The target was an Mth938-like domain-containing protein from Alphaproteobacteria, possibly a single domain of the full protein. Its binding site combined a helix with neighboring strands and loops, offering both nonpolar and charged side chains.

Target sequence: MSLDITPLVSDGRLMISSYGDGRFTVNDRKVEGSILLYENRVEPWTATEASEITLDSIQPLLNVAENYDILIIGYGELSKMPPKDIRLAAKEKGLVLEWMNSGAAARTFTVLQTEDRRTLAAIIAV

The starting design was a 63-residue minibinder with two helices joined by a loop: EKEKRKEKKKKRIRLKIFLKVLKIVSEFLENENKKGGKETFSKSSLKILRAALRMVEKIQEED

All structures and effects described here came from a computer model of the complex, and none was measured. Each mutant was compared with the parent, the best design up to that point, and replaced it only if it improved on it. Mutations always refer to the binder.

The first mutant, L19F+E39Q, had lower predicted affinity. In the parent, L19 of the first helix nestled among target I70, V96, E98 and L112, while the backbone of E39 in the loop hydrogen-bonded to target Y19. The mutant could not be placed reliably on the target. An aromatic ring may have been too bulky for the leucine's space, but the two mutations were not separated.

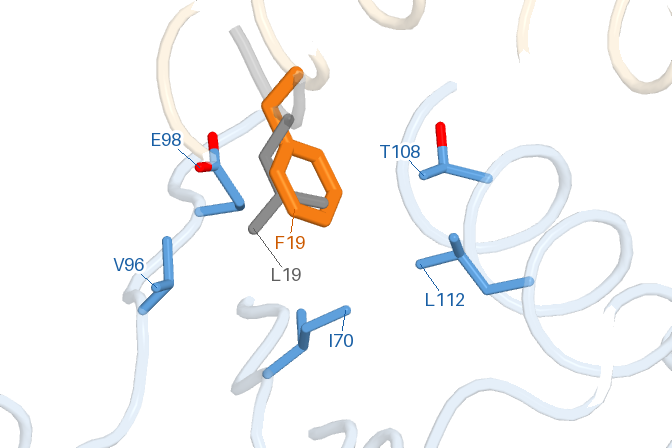
L19F with target I70, V96, E98 and L112, showing the old side chain in gray, the new one in orange and target residues in blue. Throughout, dashed lines are the polar contacts of just the one model drawn; the discussion ignores those that don't recur across predictions.

K16L+L29Q was predicted to be harmful. These first-helix residues had rested against target V96 and R107, respectively. With no dependable model of the mutant complex, the cause remained unclear.

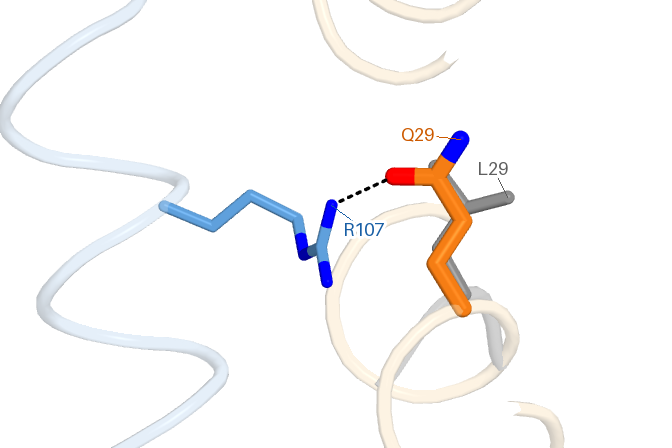
L29Q with target R107.

L53H, in the second helix, left predicted affinity essentially unchanged. Histidine kept the leucine's contact with target E115 and added a hydrogen bond to target R117. A polar ring suited these charged surroundings, but the extra bond brought no net gain, so the parent stayed.

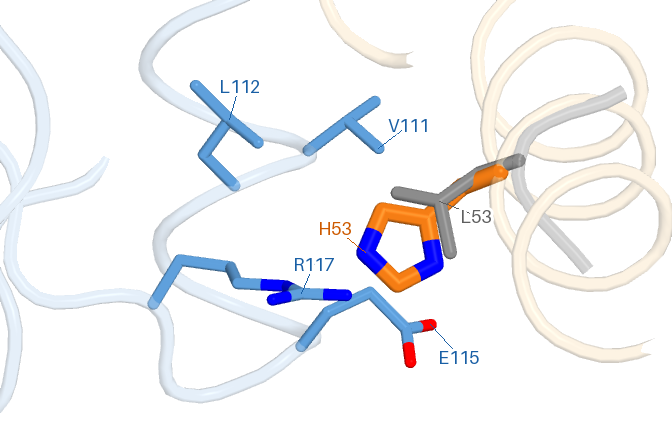
L53H with target V111, L112, E115 and R117.

S45N was predicted to be harmless, though no improvement. Serine, in the second helix, had hydrogen-bonded to target R107, whereas asparagine only grazed it, and binder E39 lost its hold on target Y19. Those contacts appeared dispensable in this parent.

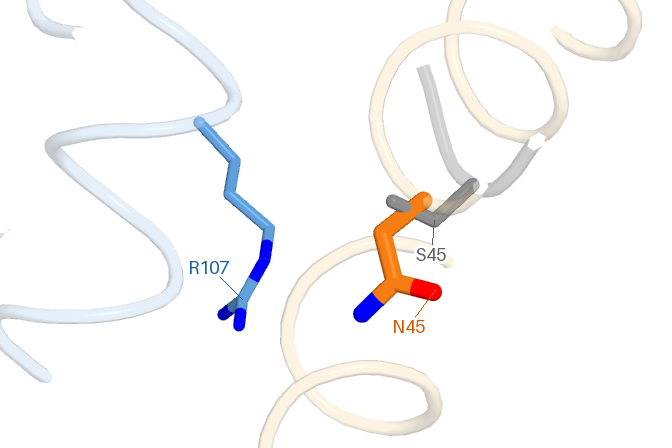
S45N with target R107.

With R12D+E30D, predicted affinity fell. In the first helix, R12 had touched target V96 and hydrogen-bonded to the backbone of target L95, while E30 had bonded to target Y19 and formed a salt bridge with target R107. The mutant's placement was uncertain. R12D both shortened a side chain and reversed its charge, making it the more drastic change, but either mutation could have been responsible.

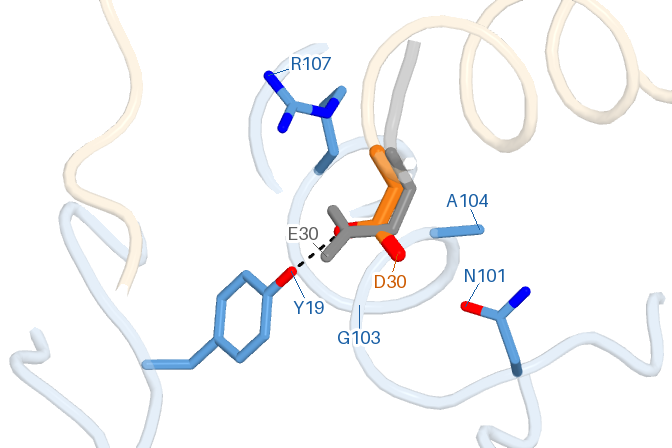
E30D with target Y19, G103 and R107.

L19N+L29F+E30M also lowered predicted affinity. It put a polar amide in the largely nonpolar patch around target I70 and V96, set a large ring near target R107, and removed the acid that had paired with that arginine. Each was a plausible liability, but the model gave no trustworthy arrangement to inspect.

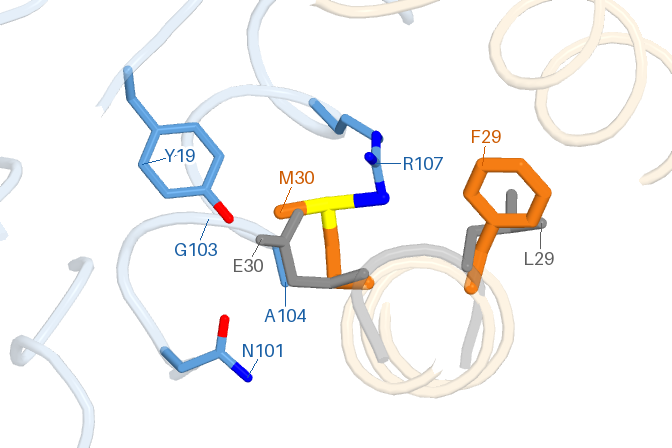
E30M and L29F with target Y19, G103 and R107.

For E30D+N33D, predicted affinity was higher. D30 kept the hydrogen bond to target Y19 and the salt bridge to target R107, and also lay snugly against that arginine. N33 had hardly reached R107, but D33 formed another salt bridge with it. Acids about a helical turn apart could thus share the arginine's positive charge, which probably outweighed contacts lost elsewhere. This mutant became the parent, showing that D30 could be accommodated and casting more suspicion on R12D.

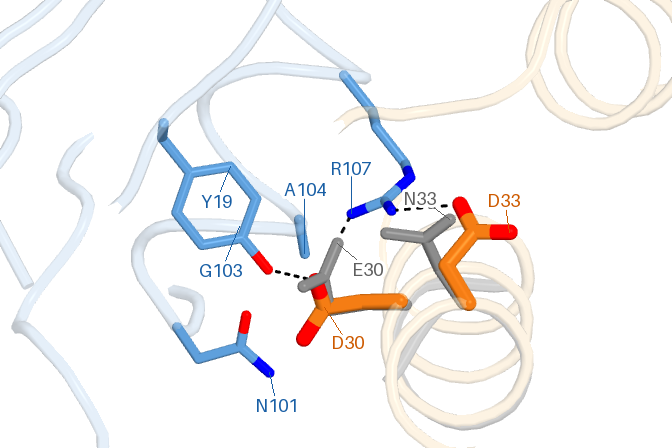
E30D and N33D with target Y19, G103 and R107.

S26W+R50E was predicted to be very harmful. S26, in the first helix, had sat close to target A104 and hydrogen-bonded to target T108, leaving little apparent room for tryptophan. R50, in the second helix, had formed a salt bridge with target E115, which a glutamate would tend to repel. No reliable complex emerged, so crowding and repulsion both remained possibilities.

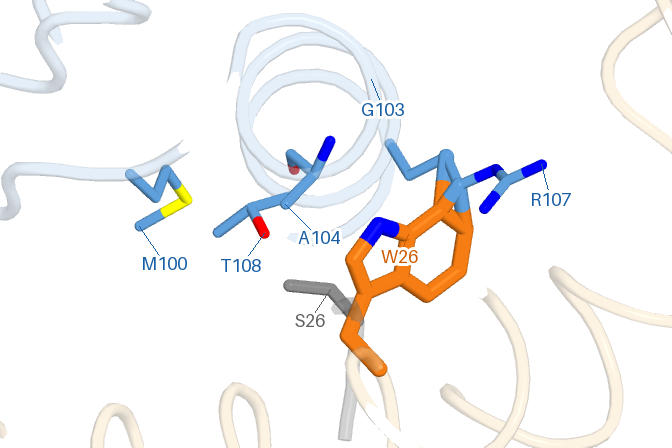
S26W with target A104, R107 and T108.

On its own, the loop mutation F41V raised predicted affinity. Phenylalanine had touched target I16, S17, Y19, A106 and R107. Valine gave up Y19 but reached T110, and it restored a backbone hydrogen bond to target S17 that had disappeared with E30D+N33D. The smaller side chain probably let the loop settle against the target's strand. V41 was carried forward.

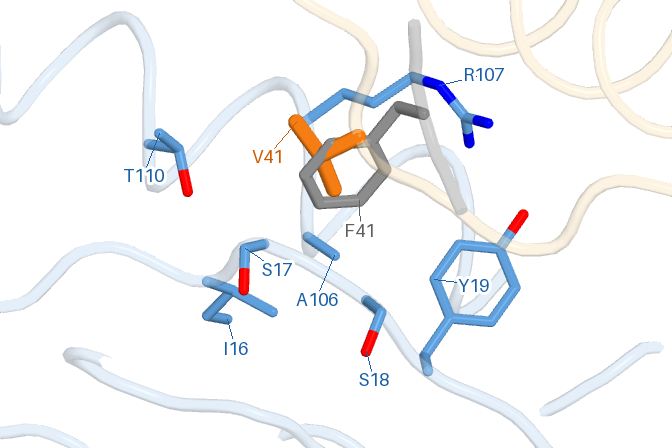
F41V with target I16, S17, Y19, A106, R107 and T110.

Predicted affinity dropped with K23R+L53H. H53 again bonded to target R117. In the first helix, R23 kept the salt bridge to target E98 but lost the lysine's hydrogen bond to the backbone of target W99, and binder K20 lost its own bridge to E98. Since L53H had been neutral in an earlier parent, K23R was the likelier cause: arginine's broad tip may have fitted poorly despite its matching charge.

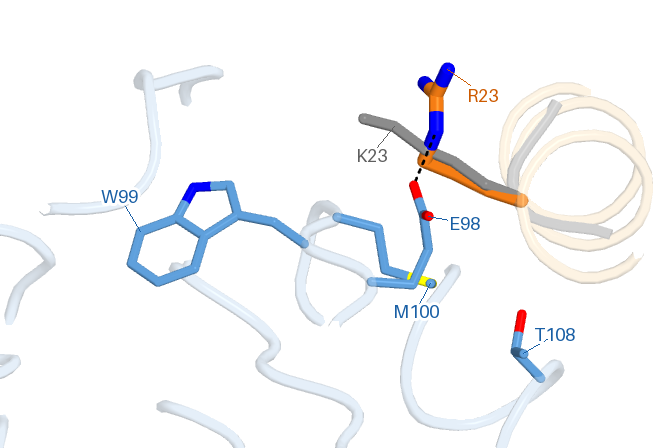
K23R with target E98, W99 and M100.

E27D+L29I+D30E, all in the first helix, gave much lower predicted affinity. The shorter D27 largely withdrew from target A104, while I29 was as marginal a neighbor of target R107 as leucine had been. E30 still paired with R107 but lacked the aspartate's contacts with target Y19 and G103. Binder S26 also left A104, suggesting that these conservative swaps together disturbed the seating of the helix.

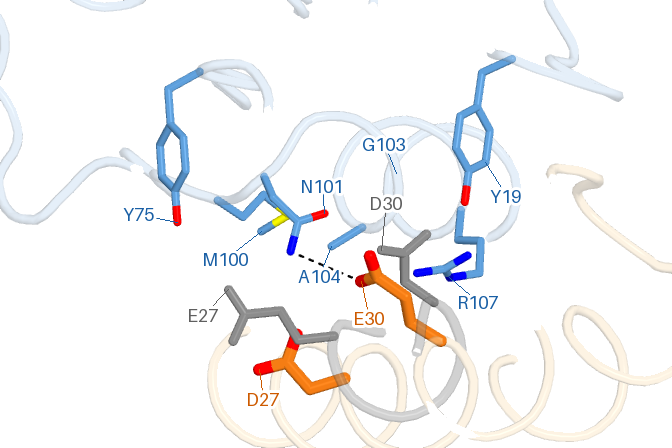
D30E and E27D with target Y19, G103, A104 and R107.

S26A+S45N was predicted to be helpful. Alanine stayed against target A104 while giving up the serine's hydrogen bond to target T108. S45 had by now drifted to the edge of target R107's reach, and N45 made a hydrogen bond to it. Alanine's small size and preference for helices may have helped, as may the new bond. S45N alone had been neutral, but in a different parent, so the credit could not be assigned. Both mutations were kept.

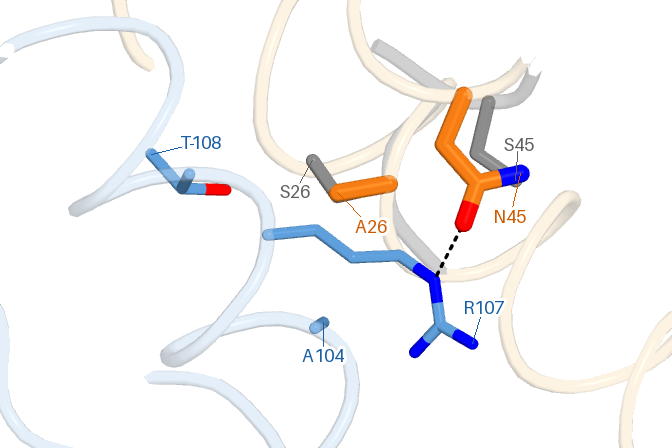
S26A and S45N with target A104, R107 and T108.

K16A made no appreciable difference to predicted affinity. Alanine barely reached target V96, which the lysine's long chain had touched, and binder R12 also lost contact with V96. The lysine seemed to contribute little, and the parent was retained.

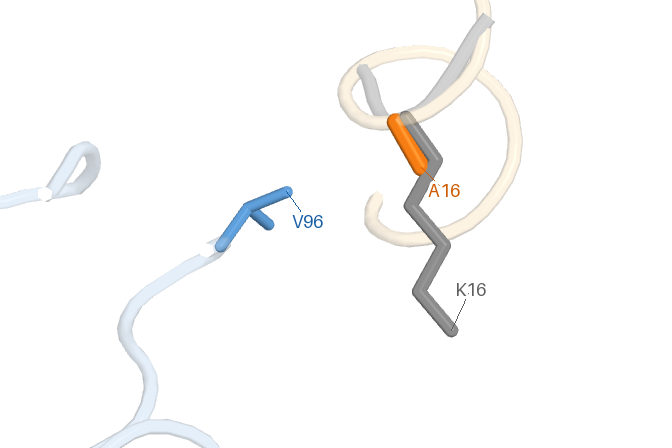
K16A with target V96.

L15T+F18L+L53H yielded higher predicted affinity. In the first helix, T15 preserved the contacts with target I70 and V96, while L18 gave up most of the ring's contact with target L112 and R117. H53 once more hydrogen-bonded to R117. Removing the ring may have made that arginine a better partner for histidine, though the contacts did not clearly explain the gain. All three mutations entered the parent.

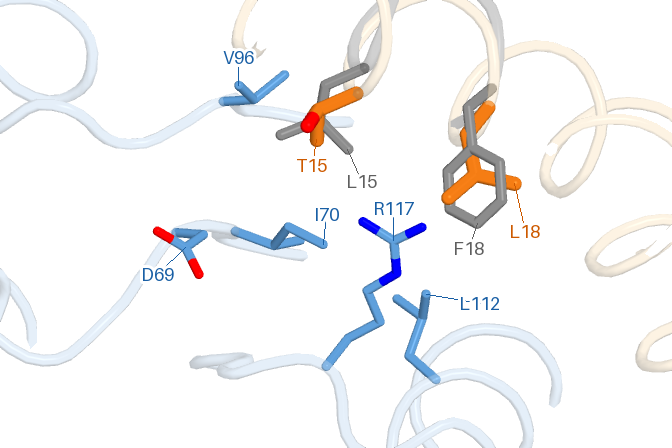
L15T and F18L with target I70, V96, L112 and R117.

R12Y+T40E was predicted to be neutral and was not kept. Tyrosine lost the arginine's contact with target K91 and its bond to the backbone of target L95, but lay against target G94 and V96. Loop residue 40 bonded to target R107 through its backbone, which glutamate did just as threonine had. Neither original side chain appeared essential.

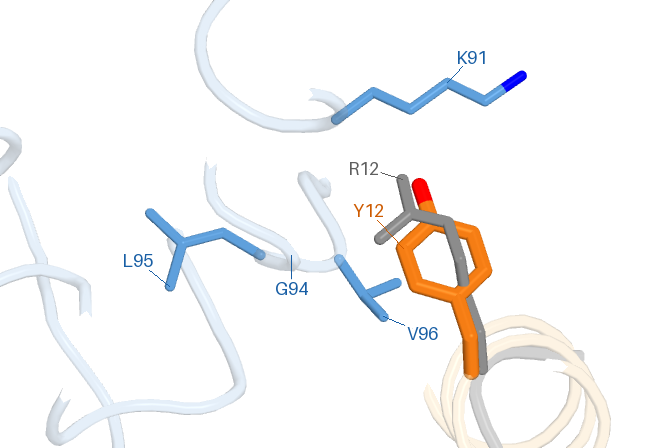
R12Y with target K91, G94, L95 and V96.

With R12Q+A26V+L29A, predicted affinity fell sharply. Q12 bonded to the backbone of target G94 but left V96, and A29 remained peripheral to target R107. V26 added contact with target T108, yet binder K23 lost its salt bridge to target E98 and binder E27 left target A104. The branched valine may have wedged the helix away, although the other mutations could have contributed.

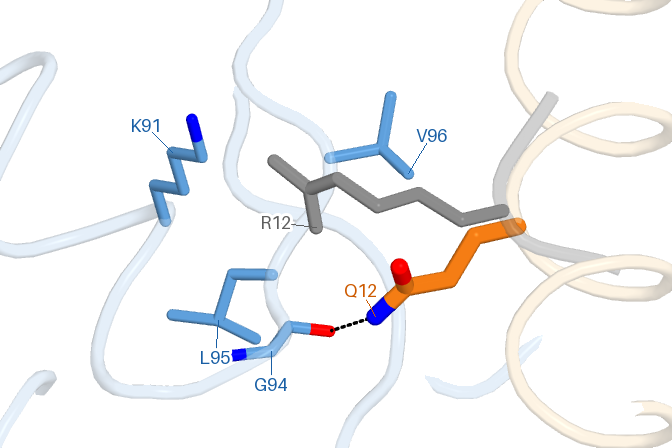
R12Q with target K91, G94, L95 and V96.

L29M+L46E was predicted to be strongly harmful. Methionine gained contact with target R107. In the second helix, however, L46 had covered target T110 and V111, which glutamate only brushed, and the loop lost contacts with target I16 and Y19. A charge on this largely nonpolar surface was the more plausible culprit, although it was not tested alone.

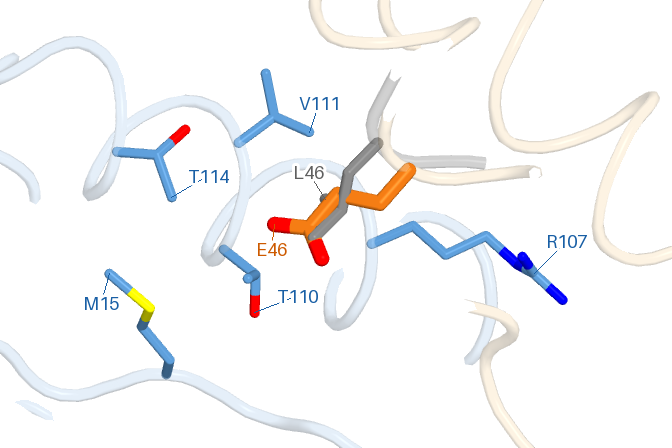
L46E with target R107, T110, V111 and T114.

K16A, tried in the current parent, again left predicted affinity about level. Contact with target V96 faded as before, and this time binder R12 let go of target K91 and L95. This edge of the interface seemed forgiving, and the parent stood.

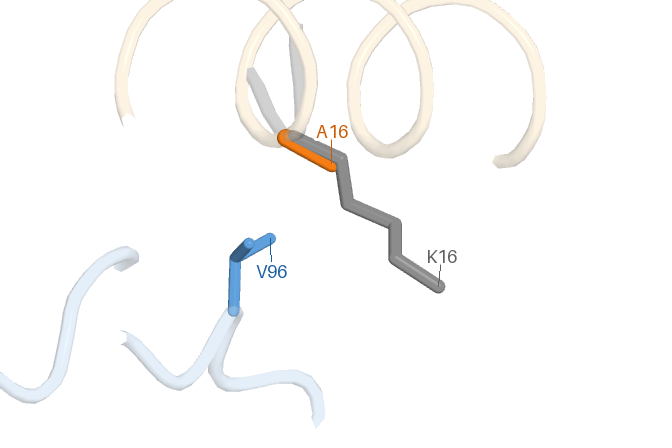
K16A with target V96.

K2T+K16A was predicted to be harmless, with no gain to carry forward. Position 2, at the start of the first helix, had no stable contact with the target as either lysine or threonine, and the remaining changes matched those of K16A alone.

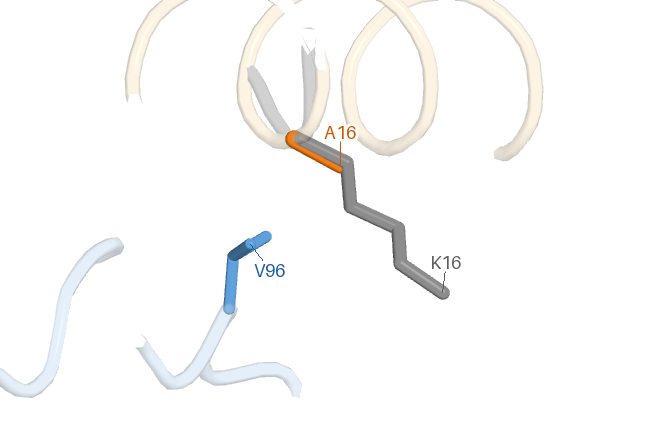
K16A with target V96.

The best design therefore carried L15T+F18L+S26A+E30D+N33D+F41V+S45N+L53H. Its predicted affinity was much higher than that of the starting design, and its interface was modelled with confidence.

Final sequence: EKEKRKEKKKKRIRTKILLKVLKIVAEFLDNEDKKGGKETVSKSNLKILRAAHRMVEKIQEED

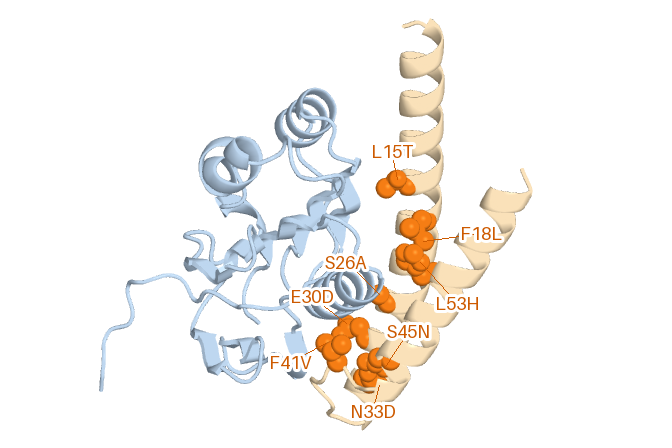
The whole final complex, with the target in pale blue, the binder in pale orange and side chains that differ from the start as orange spheres.

Overall, the predictions favored a binder that surrounded target R107, with aspartates at positions 30 and 33 and hydrogen bonds from N45 and the backbone of residue 40. They favored a compact valine at 41 beside the target's strand and a small residue at 26 facing target A104. Leucines at 19 and 46 covered the patches around target V96 and V111. Binder K20 and K23 complemented target E98, R50 and R54 complemented target E115, and H53 reached target R117, though it brought no gain alone. Positions 2, 16 and 40 tolerated the substitutions tried, and 12 accepted tyrosine.

The predictions argued against bulk at 26, aromatic or polar replacements at 19, acids at 46 or 50, arginine at 23, and swapping the lengths of the acids at 27 and 30. These cautions came from combined mutations and so remained inferences, whereas the predicted benefit of valine at 41 was seen in isolation.